Minibinder mutations against Helcococcus cytidine deaminase

The binder covers a surface of Helcococcus cytidine deaminase made up mainly of a helix, the loop leading into it, and the largely looped stretch at the C-terminus. The binder has 69 residues and meets this surface with two helices. Helix 1 crosses the target helix and reaches the C-terminal stretch, while helix 2 follows that stretch to the end of the chain.

Target sequence: MIKEDIRMALEYLKNSDAPYSNFNVAAVLTDINDNKFVGVNVETISLTSNVCAERNAIFTAITEGSKKFKRVVIVGGKNGKVTSYTPPCGVCRQMLRDYCDPETFDVVIAIDEDNYQEFKLKDLLPHSFGPENLED

Starting binder sequence: GPSDQEKYFRIRITWEDIQVKEEMLAEFKRAGMTRSAKKLEEVLELVYQDLRDLLEKKGLDFDDLDDIV

Modelled complex:
């Protein structure tokens, strides 16, 4: 359920480690068998090495043997206060494209259980390039 | 009312996509993946056209991106 995933994301948001930006993000990734994988963003002083919440969740899922996903729920906010919608970054959208059908994969960006927006991945990545597009 | 984030949402996600695809294109070229690079260039042109259209709808151009993103 989307609302359950929002509650879970909000609870795990407390574990986000973003001391440089103070922008905290949590993501709940659901696979095709309804298993859930949580990620939070983790920052380093080298900002190019930051790991977003969505990628962290994907890494966890893959490590546990899960590679086919159907939904991600994302919450985020300054100093852990979720007052606006936090969409996935471009790197995360491209990584999701590798593992799912952009026509059917759901991206949910939420403030709380009553205030969330639903997209298909294609809505956030309309001209996508995935593994099936390789010709070499 | 809408935040700056909401006002320029489509421009920001489109620009982020361009940045990711430009990096992918550079990697494909370094790896000698010539056919895939050419195909990605065609896709990337479509994303650039989307960005131009989004900017025009708001009375903006590429010079305005630094103020938005």
């Amino acid at each position: 359920m989307i609302k359950e995933d929002i509650r879970m994301a909000l609870e795990y948001l407390k574990n986000s480690d973003a001391p440089y930006s103070n922008f905290n993000v949590a993501a709940v990734l659901t696979d095709i068998n309804d298993n859930k994988f949580v990620g939070v963003n983790v920052e380093t002083i080298s900002l190019t090495s930051n790991v977003c919440a969505e990628r962290n969740a994907i890494f966890t899922a893959i490590t546990e043997g899960s590679k086919k996903f159907k939904r991600v729920v994302i919450v985020g906010g300054k100093n852990g206060k979720v007052t606006s919608y936090t969409p996935p970054c471009g790197v995360c959208r491209q990584m999701l494209r590798d593992y799912c059908d952009p026509e059917t994969f759901d991206v949910v960006i939420a403030i709380d259980e009553d205030n969330y927006q639903e997209f298909k991945l294609k809505d956030l990545l309309p001209h996508s390039f995935g593994p099936e597009n390789l010709e070499d | 009312g809408p935040s700056d984030q909401e006002k320029y949402f489509r421009i920001r996600i489109t620009w982020e996509d361009i940045q990711v695809k430009e990096e992918m294109l550079a990697e494909f070229k370094r790896a000698g993946m010539t056919r895939s690079a050419k195909k990605l260039e065609e896709v990337l042109e479509l994303v650039y056209q989307d960005l131009r259209d989004l900017l025009e709808k708001k009375g903006l151009d590429f010079d305005d991106l630094d103020d938005i993103v």

All structures here are computed, so every effect on binding is a prediction rather than a measurement. Each variant adds one binder mutation to the template, meaning the best design so far, and a mutation is carried forward only where stated. The starting binder is the first template.

1. With K21Y, predicted binding to the target stays about level. The binder's Lys21, on helix 1, hydrogen-bonds to the backbone of target His127, and tyrosine does the same. Nearby contacts shift both ways: for example, binder Asp17 gains a salt bridge with target Arg93 but leaves target Leu125. The ring brings no evident net benefit, and Lys21 stays.

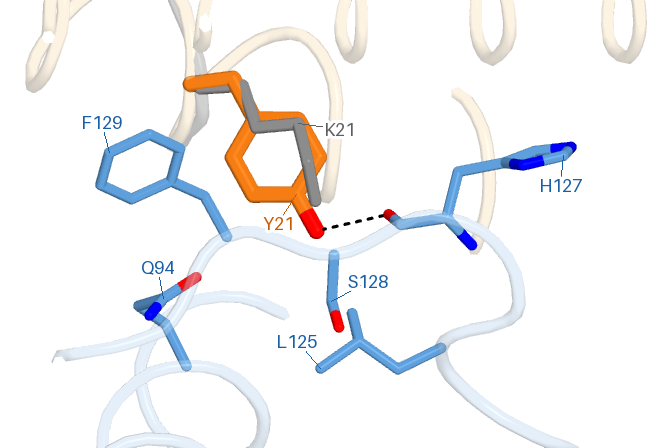
K21Y, with the old side chain in gray, the new one in orange, and target residues including Leu125, His127 and Ser128 in blue. In every panel, a dashed line is a polar contact in that particular model; the text goes by what most predictions agree on, which may be fewer bonds.

2. Taken alone, the V43K variant may well bind more tightly than the template, by prediction. Val43, on binder helix 2, touches only target His127. Lysine lies along His127, Ser128 and Phe129 and hydrogen-bonds to the Ser128 backbone. Its long stem and polar tip seem to suit this loop, even though binder Lys21 loses its bond to the His127 backbone. V43K joins the template.

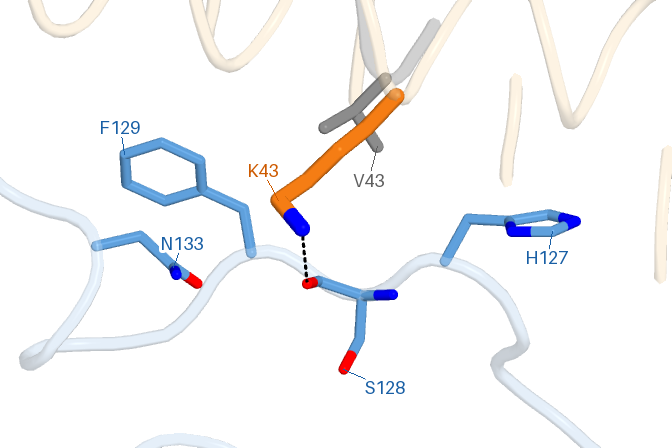
V43K beside target His127, Ser128, Phe129 and Asn133.

3. The R10M variant and the template are predicted to bind about the same. On binder helix 1, Arg10 hydrogen-bonds to the backbone of target Asp123, whereas methionine only grazes that residue. New contacts elsewhere, including binder Phe9 against target Ile109, may offset the missing bond.

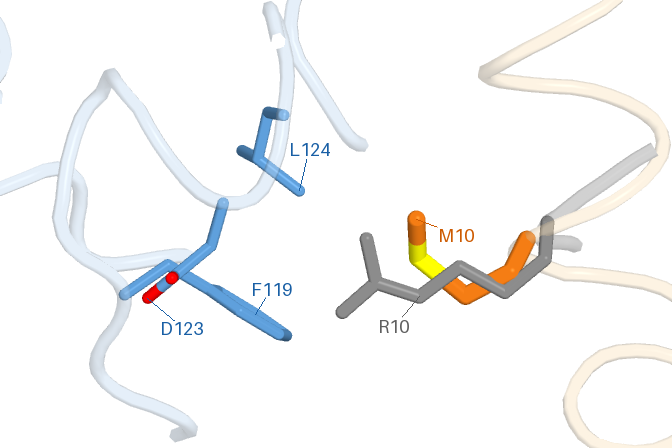
R10M with target Phe119, Asp123 and Leu124.

4. Checked in silico, F9W looks like a wash. The binder's Phe9, on helix 1, rests against target Pro87, Phe119 and Leu124, and tryptophan meets the same residues. This hydrophobic patch appears to accept either ring, with the larger one finding no new partner.

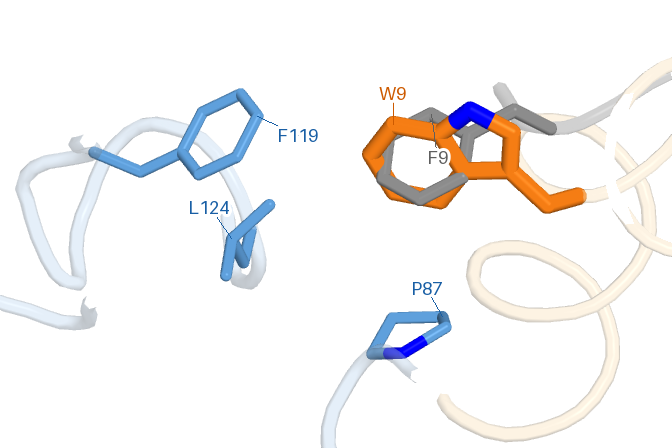
F9W with target Pro87, Phe119 and Leu124.

5. With V20L, the binder is expected to bind more weakly than the template. Val20, on binder helix 1, sits against Gly90, Val91 and Gln94 of the target helix. Leucine loses the Gly90 contact. Glycine lets a neighboring helix come close, so the longer side chain may be too bulky for this spot.

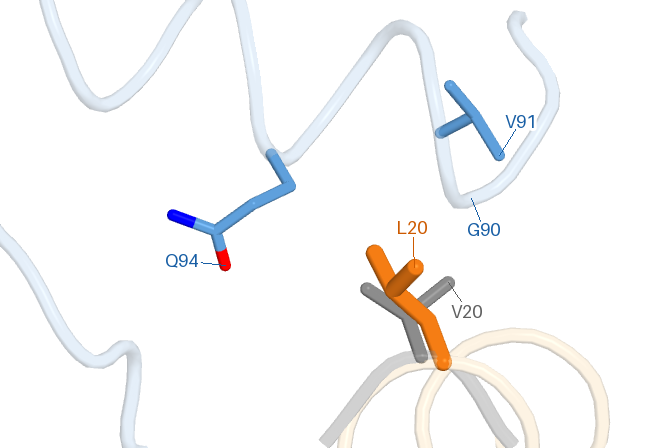
V20L beside target Gly90, Val91 and Gln94.

6. The computed effect of D17R on binding, judged against the template, is a large reduction. Asp17, on binder helix 1, touches target Leu125. The arginine variant cannot be placed reliably on the target, so its contacts are unknown. Crowding, or repulsion from nearby target Arg93, is a possible cause.

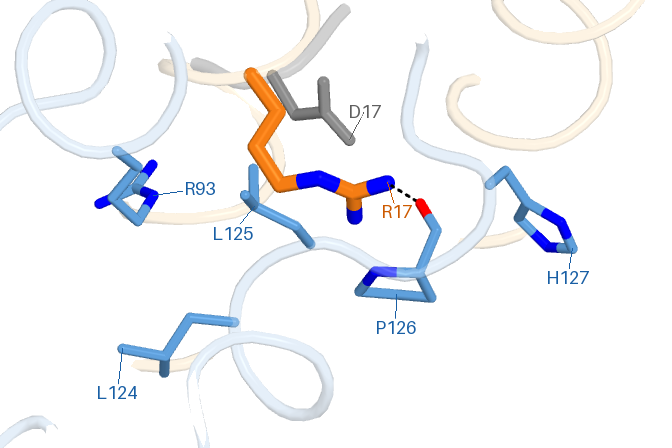
D17R with target Arg93 and Leu124 through His127.

7. Given K43I, predicted binding drops. Isoleucine keeps the binder in contact with target His127 and Phe129, but gives up both the packing and the backbone hydrogen bond at Ser128. Binder Lys39 also loses its salt bridge with target Glu135. Hydrophobic bulk apparently cannot replace lysine's reach and polar tip.

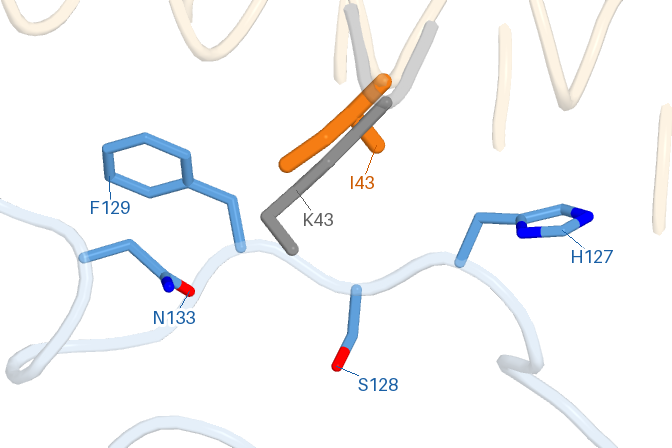
K43I alongside target His127, Ser128 and Phe129.

8. On its own, V47L may well loosen binding relative to the template, according to the model. The binder's Val47, on helix 2, leans on target His127. Leucine keeps that contact and adds target Pro126, while binder Lys21 picks up target Ser128. These added contacts do not explain the decline.

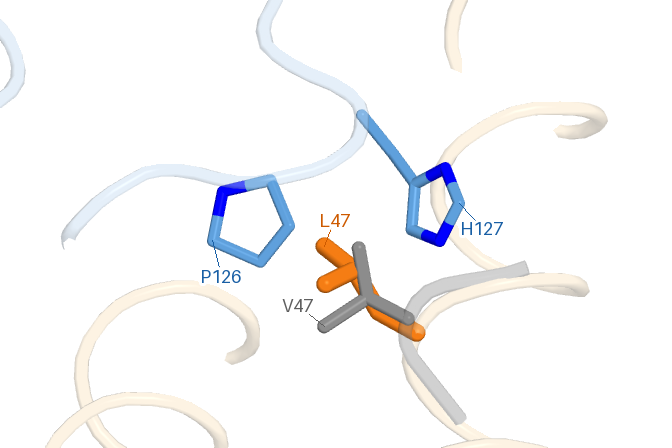
V47L next to target Pro126 and His127.

9. Set against the template, the L46T variant is predicted to bind more weakly. Both side chains touch target His127 from binder helix 2, and the only contact lost is between binder Arg35 and target Glu135. Threonine is short and branches near the backbone, so it may cover the histidine less well or be less comfortable in the helix.

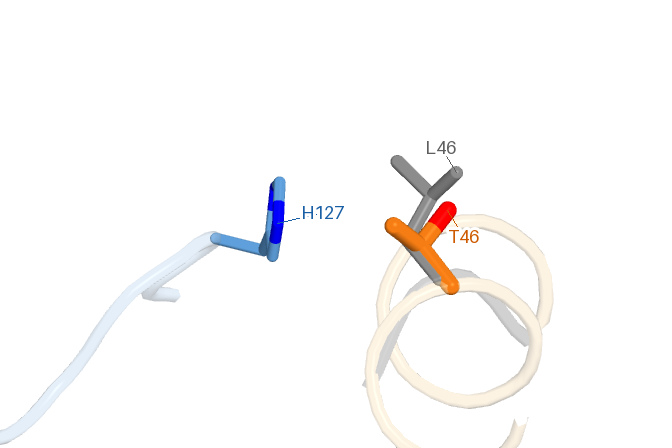
L46T next to target His127.

10. In silico, D17L looks like a downgrade. Leucine retains the binder's contact with target Leu125 and extends to Pro126, and binder Lys21 regains its bond to the target His127 backbone. The cost may come from putting a wholly nonpolar group near target Arg93 and the loop's polar backbone.

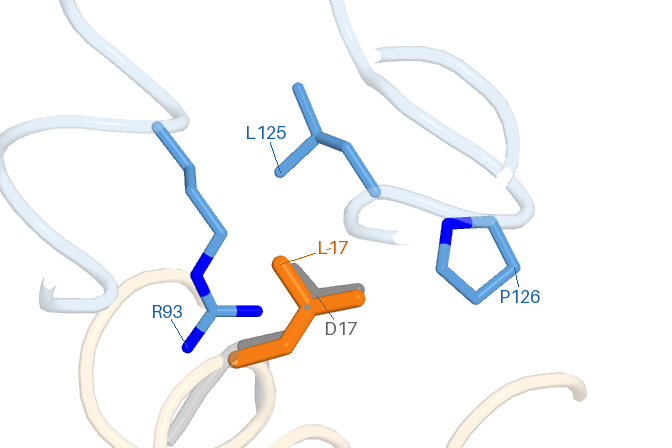
D17L with target Arg93, Leu125 and Pro126.

11. Carrying K43S, the binder is predicted to bind far more weakly than the template. Serine hydrogen-bonds to the backbone of target His127, but lysine's packing along His127, Ser128 and Phe129 disappears, as does its bond to Ser128. This suggests that a hydrogen bond is not enough here without a side chain long enough to cover the loop.

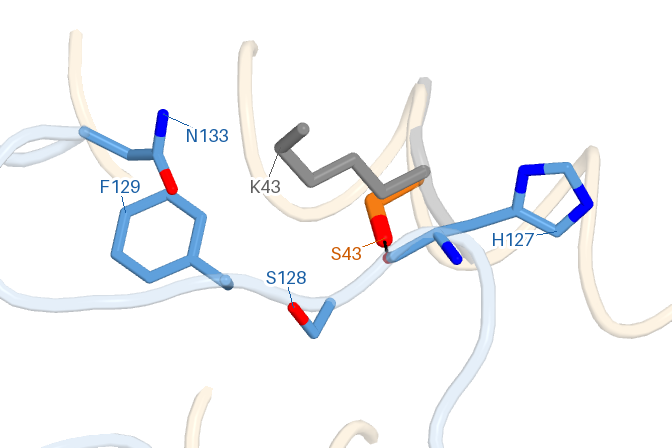
K43S with target His127, Ser128, Phe129 and Asn133.

12. The modeled effect of D17N on binding is an improvement over the template. Like aspartate, the binder's new asparagine touches target Leu125, but it also hydrogen-bonds to target Arg93 and the Leu124 backbone. An amide can both accept and donate hydrogen bonds, which probably lets it link these partners with almost no change in size. Binder Lys21 also recovers its bond to the target His127 backbone. D17N is carried forward with V43K.

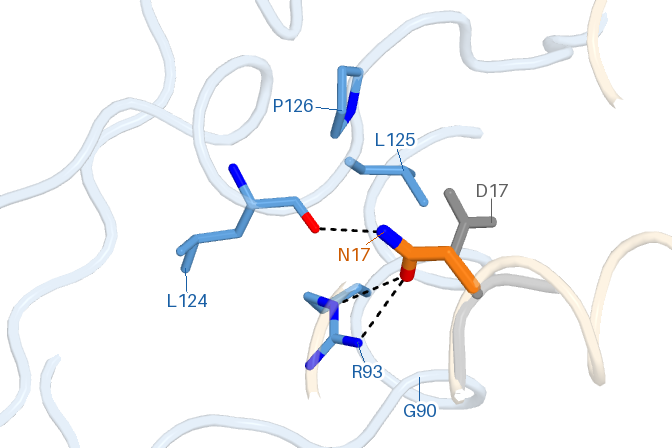
D17N among target Gly90, Arg93, Leu124 and Leu125.

13. With E6Q, expected binding holds roughly steady. Glu6, early in the binder chain, has no lasting contact with the target, and glutamine only brushes target Tyr85 and Gln117. The position seems too peripheral for the loss of charge to matter much.

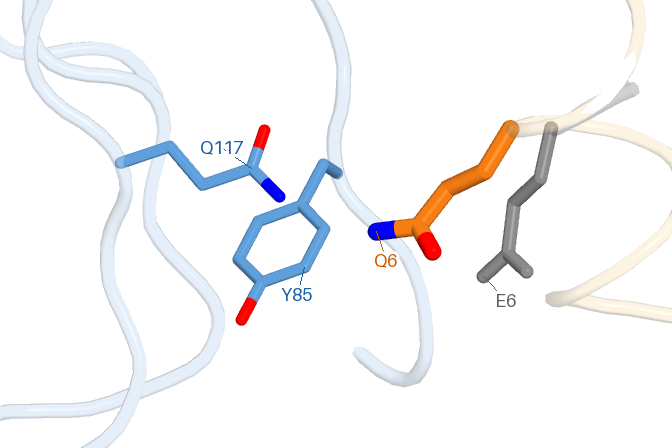
E6Q with target Tyr85 and Gln117.

14. By itself, R10W may well tighten predicted binding relative to the template. The binder trades arginine's hydrogen bond to the target Asp123 backbone for tryptophan packing against target Phe119 and Leu124. Neighboring binder Phe9 also gains target Ile109. The broad ring likely covers hydrophobic surface that methionine does not engage. R10W enters the template.

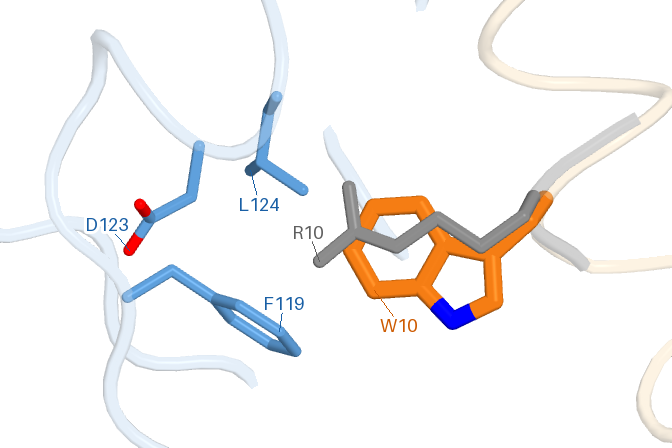
R10W beside target Phe119, Asp123 and Leu124.

15. The R35N variant and the template come out about equal in computed binding. Arg35, on binder helix 2, rests against target Glu135, whereas Asn35 uses its own backbone to hydrogen-bond to target Asp136. The exchange at the target's chain end appears even, and Arg35 stays.

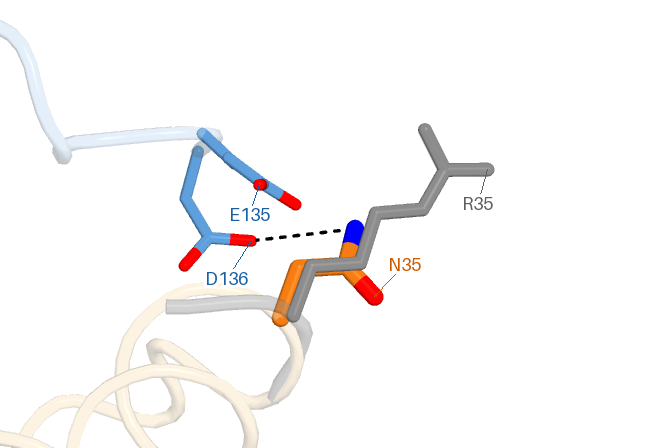
R35N near target Glu135 and Asp136.

16. Checked computationally, L46K appears to make little difference. Lysine lies against target His127 as the binder's leucine does. Considered with the threonine variant, this suggests that the position needs a helix-friendly side chain with enough hydrocarbon length, and can tolerate a charged tip. Leu46 stays.

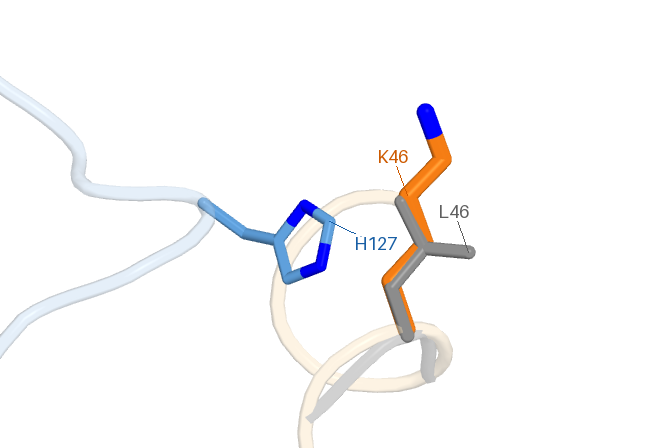
L46K beside target His127.

17. V20L, evaluated on the updated template, is again predicted to weaken binding. Binder Val20 contacts target Gly90, Val91 and Gln94, but this time leucine holds only Gln94. The same outcome in both backgrounds supports the idea of a close fit that suits a compact side chain.

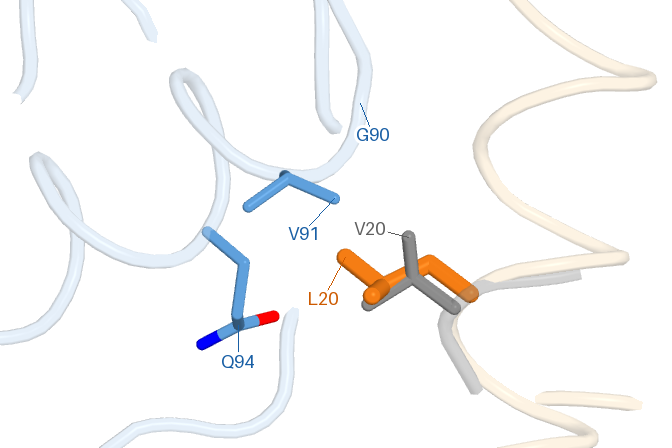
V20L with target Gly90, Val91 and Gln94.

18. Judged against the template, the predicted effect of N17H is a reduction in binding. The binder's histidine touches target Leu125 and Pro126 but lacks asparagine's hydrogen bonds to Arg93 and the Leu124 backbone. Histidine can also donate and accept, so its larger, rigid ring probably has the wrong geometry for these partners.

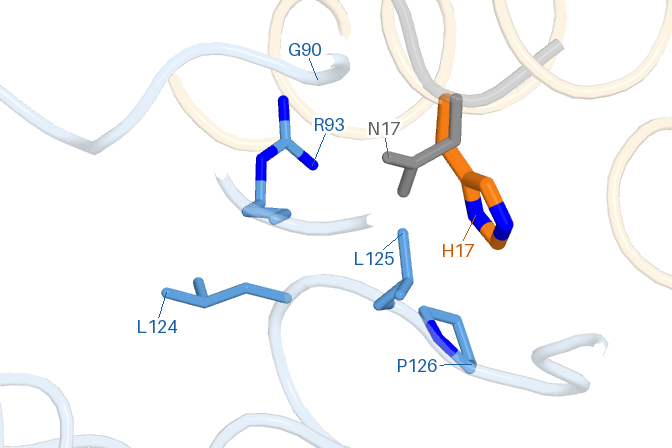
N17H among target Arg93, Leu124, Leu125 and Pro126.

19. Given E16F, modeled binding falls. Glu16, on binder helix 1, forms a salt bridge with target Arg93 and a hydrogen bond to the Gly90 backbone at the start of the target helix. Phenylalanine can make neither and only skims Arg93, which likely accounts for the loss.

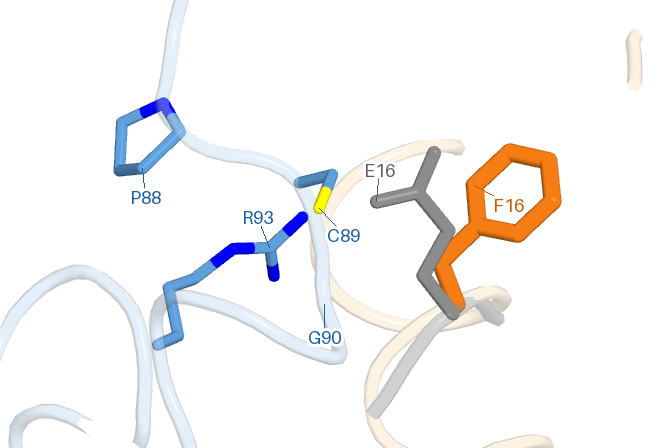
E16F with target Pro88, Cys89, Gly90 and Arg93.

The best design overall combines R10W, D17N and V43K. It is predicted to bind far better than the starting binder, and its interface is modeled with confidence.

Final binder sequence: GPSDQEKYFWIRITWENIQVKEEMLAEFKRAGMTRSAKKLEEKLELVYQDLRDLLEKKGLDFDDLDDIV

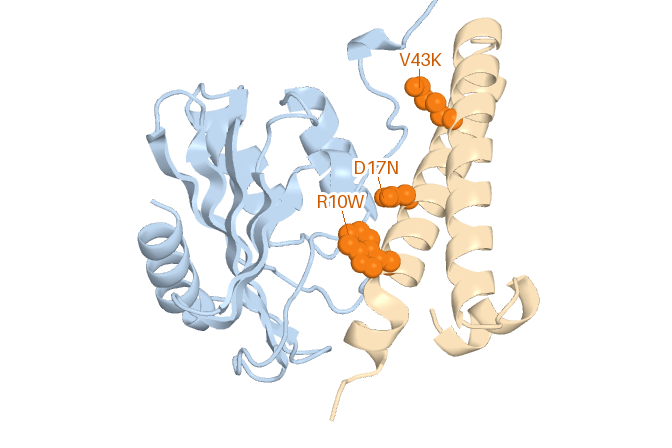
The final complex, with the target in pale blue, the binder in pale orange, and the R10W, D17N and V43K side chains as orange spheres.

On binder helix 1, the predictions favor aromatic residues over the target's hydrophobic patch of Pro87, Ile109, Phe119 and Leu124: phenylalanine or tryptophan at position 9, and tryptophan at 10. Around target Arg93 they favor closely matched polar groups, namely the carboxylate of binder Glu16 and the small amide of Asn17. Compact Val20 suits the close approach to target Gly90.

On binder helix 2, they favor lysine at 43, stretched along target His127 to Phe129. Its packing persists in the final model, although its hydrogen bond to Ser128 does not. Leucine or lysine at 46 and valine at 47 add cover for His127. Binder Ile13, Met24, Phe28, Ser36, Lys39 and Leu40 also line the interface, but no variant tests them, while binder positions 6, 21 and 35 each tolerate the one substitution tried.

The predictions argue against arginine, leucine or histidine at binder position 17, phenylalanine at 16, leucine at 20 or 47, threonine at 46, and shorter side chains at 43. The largest predicted penalties come from arginine at 17 and serine at 43.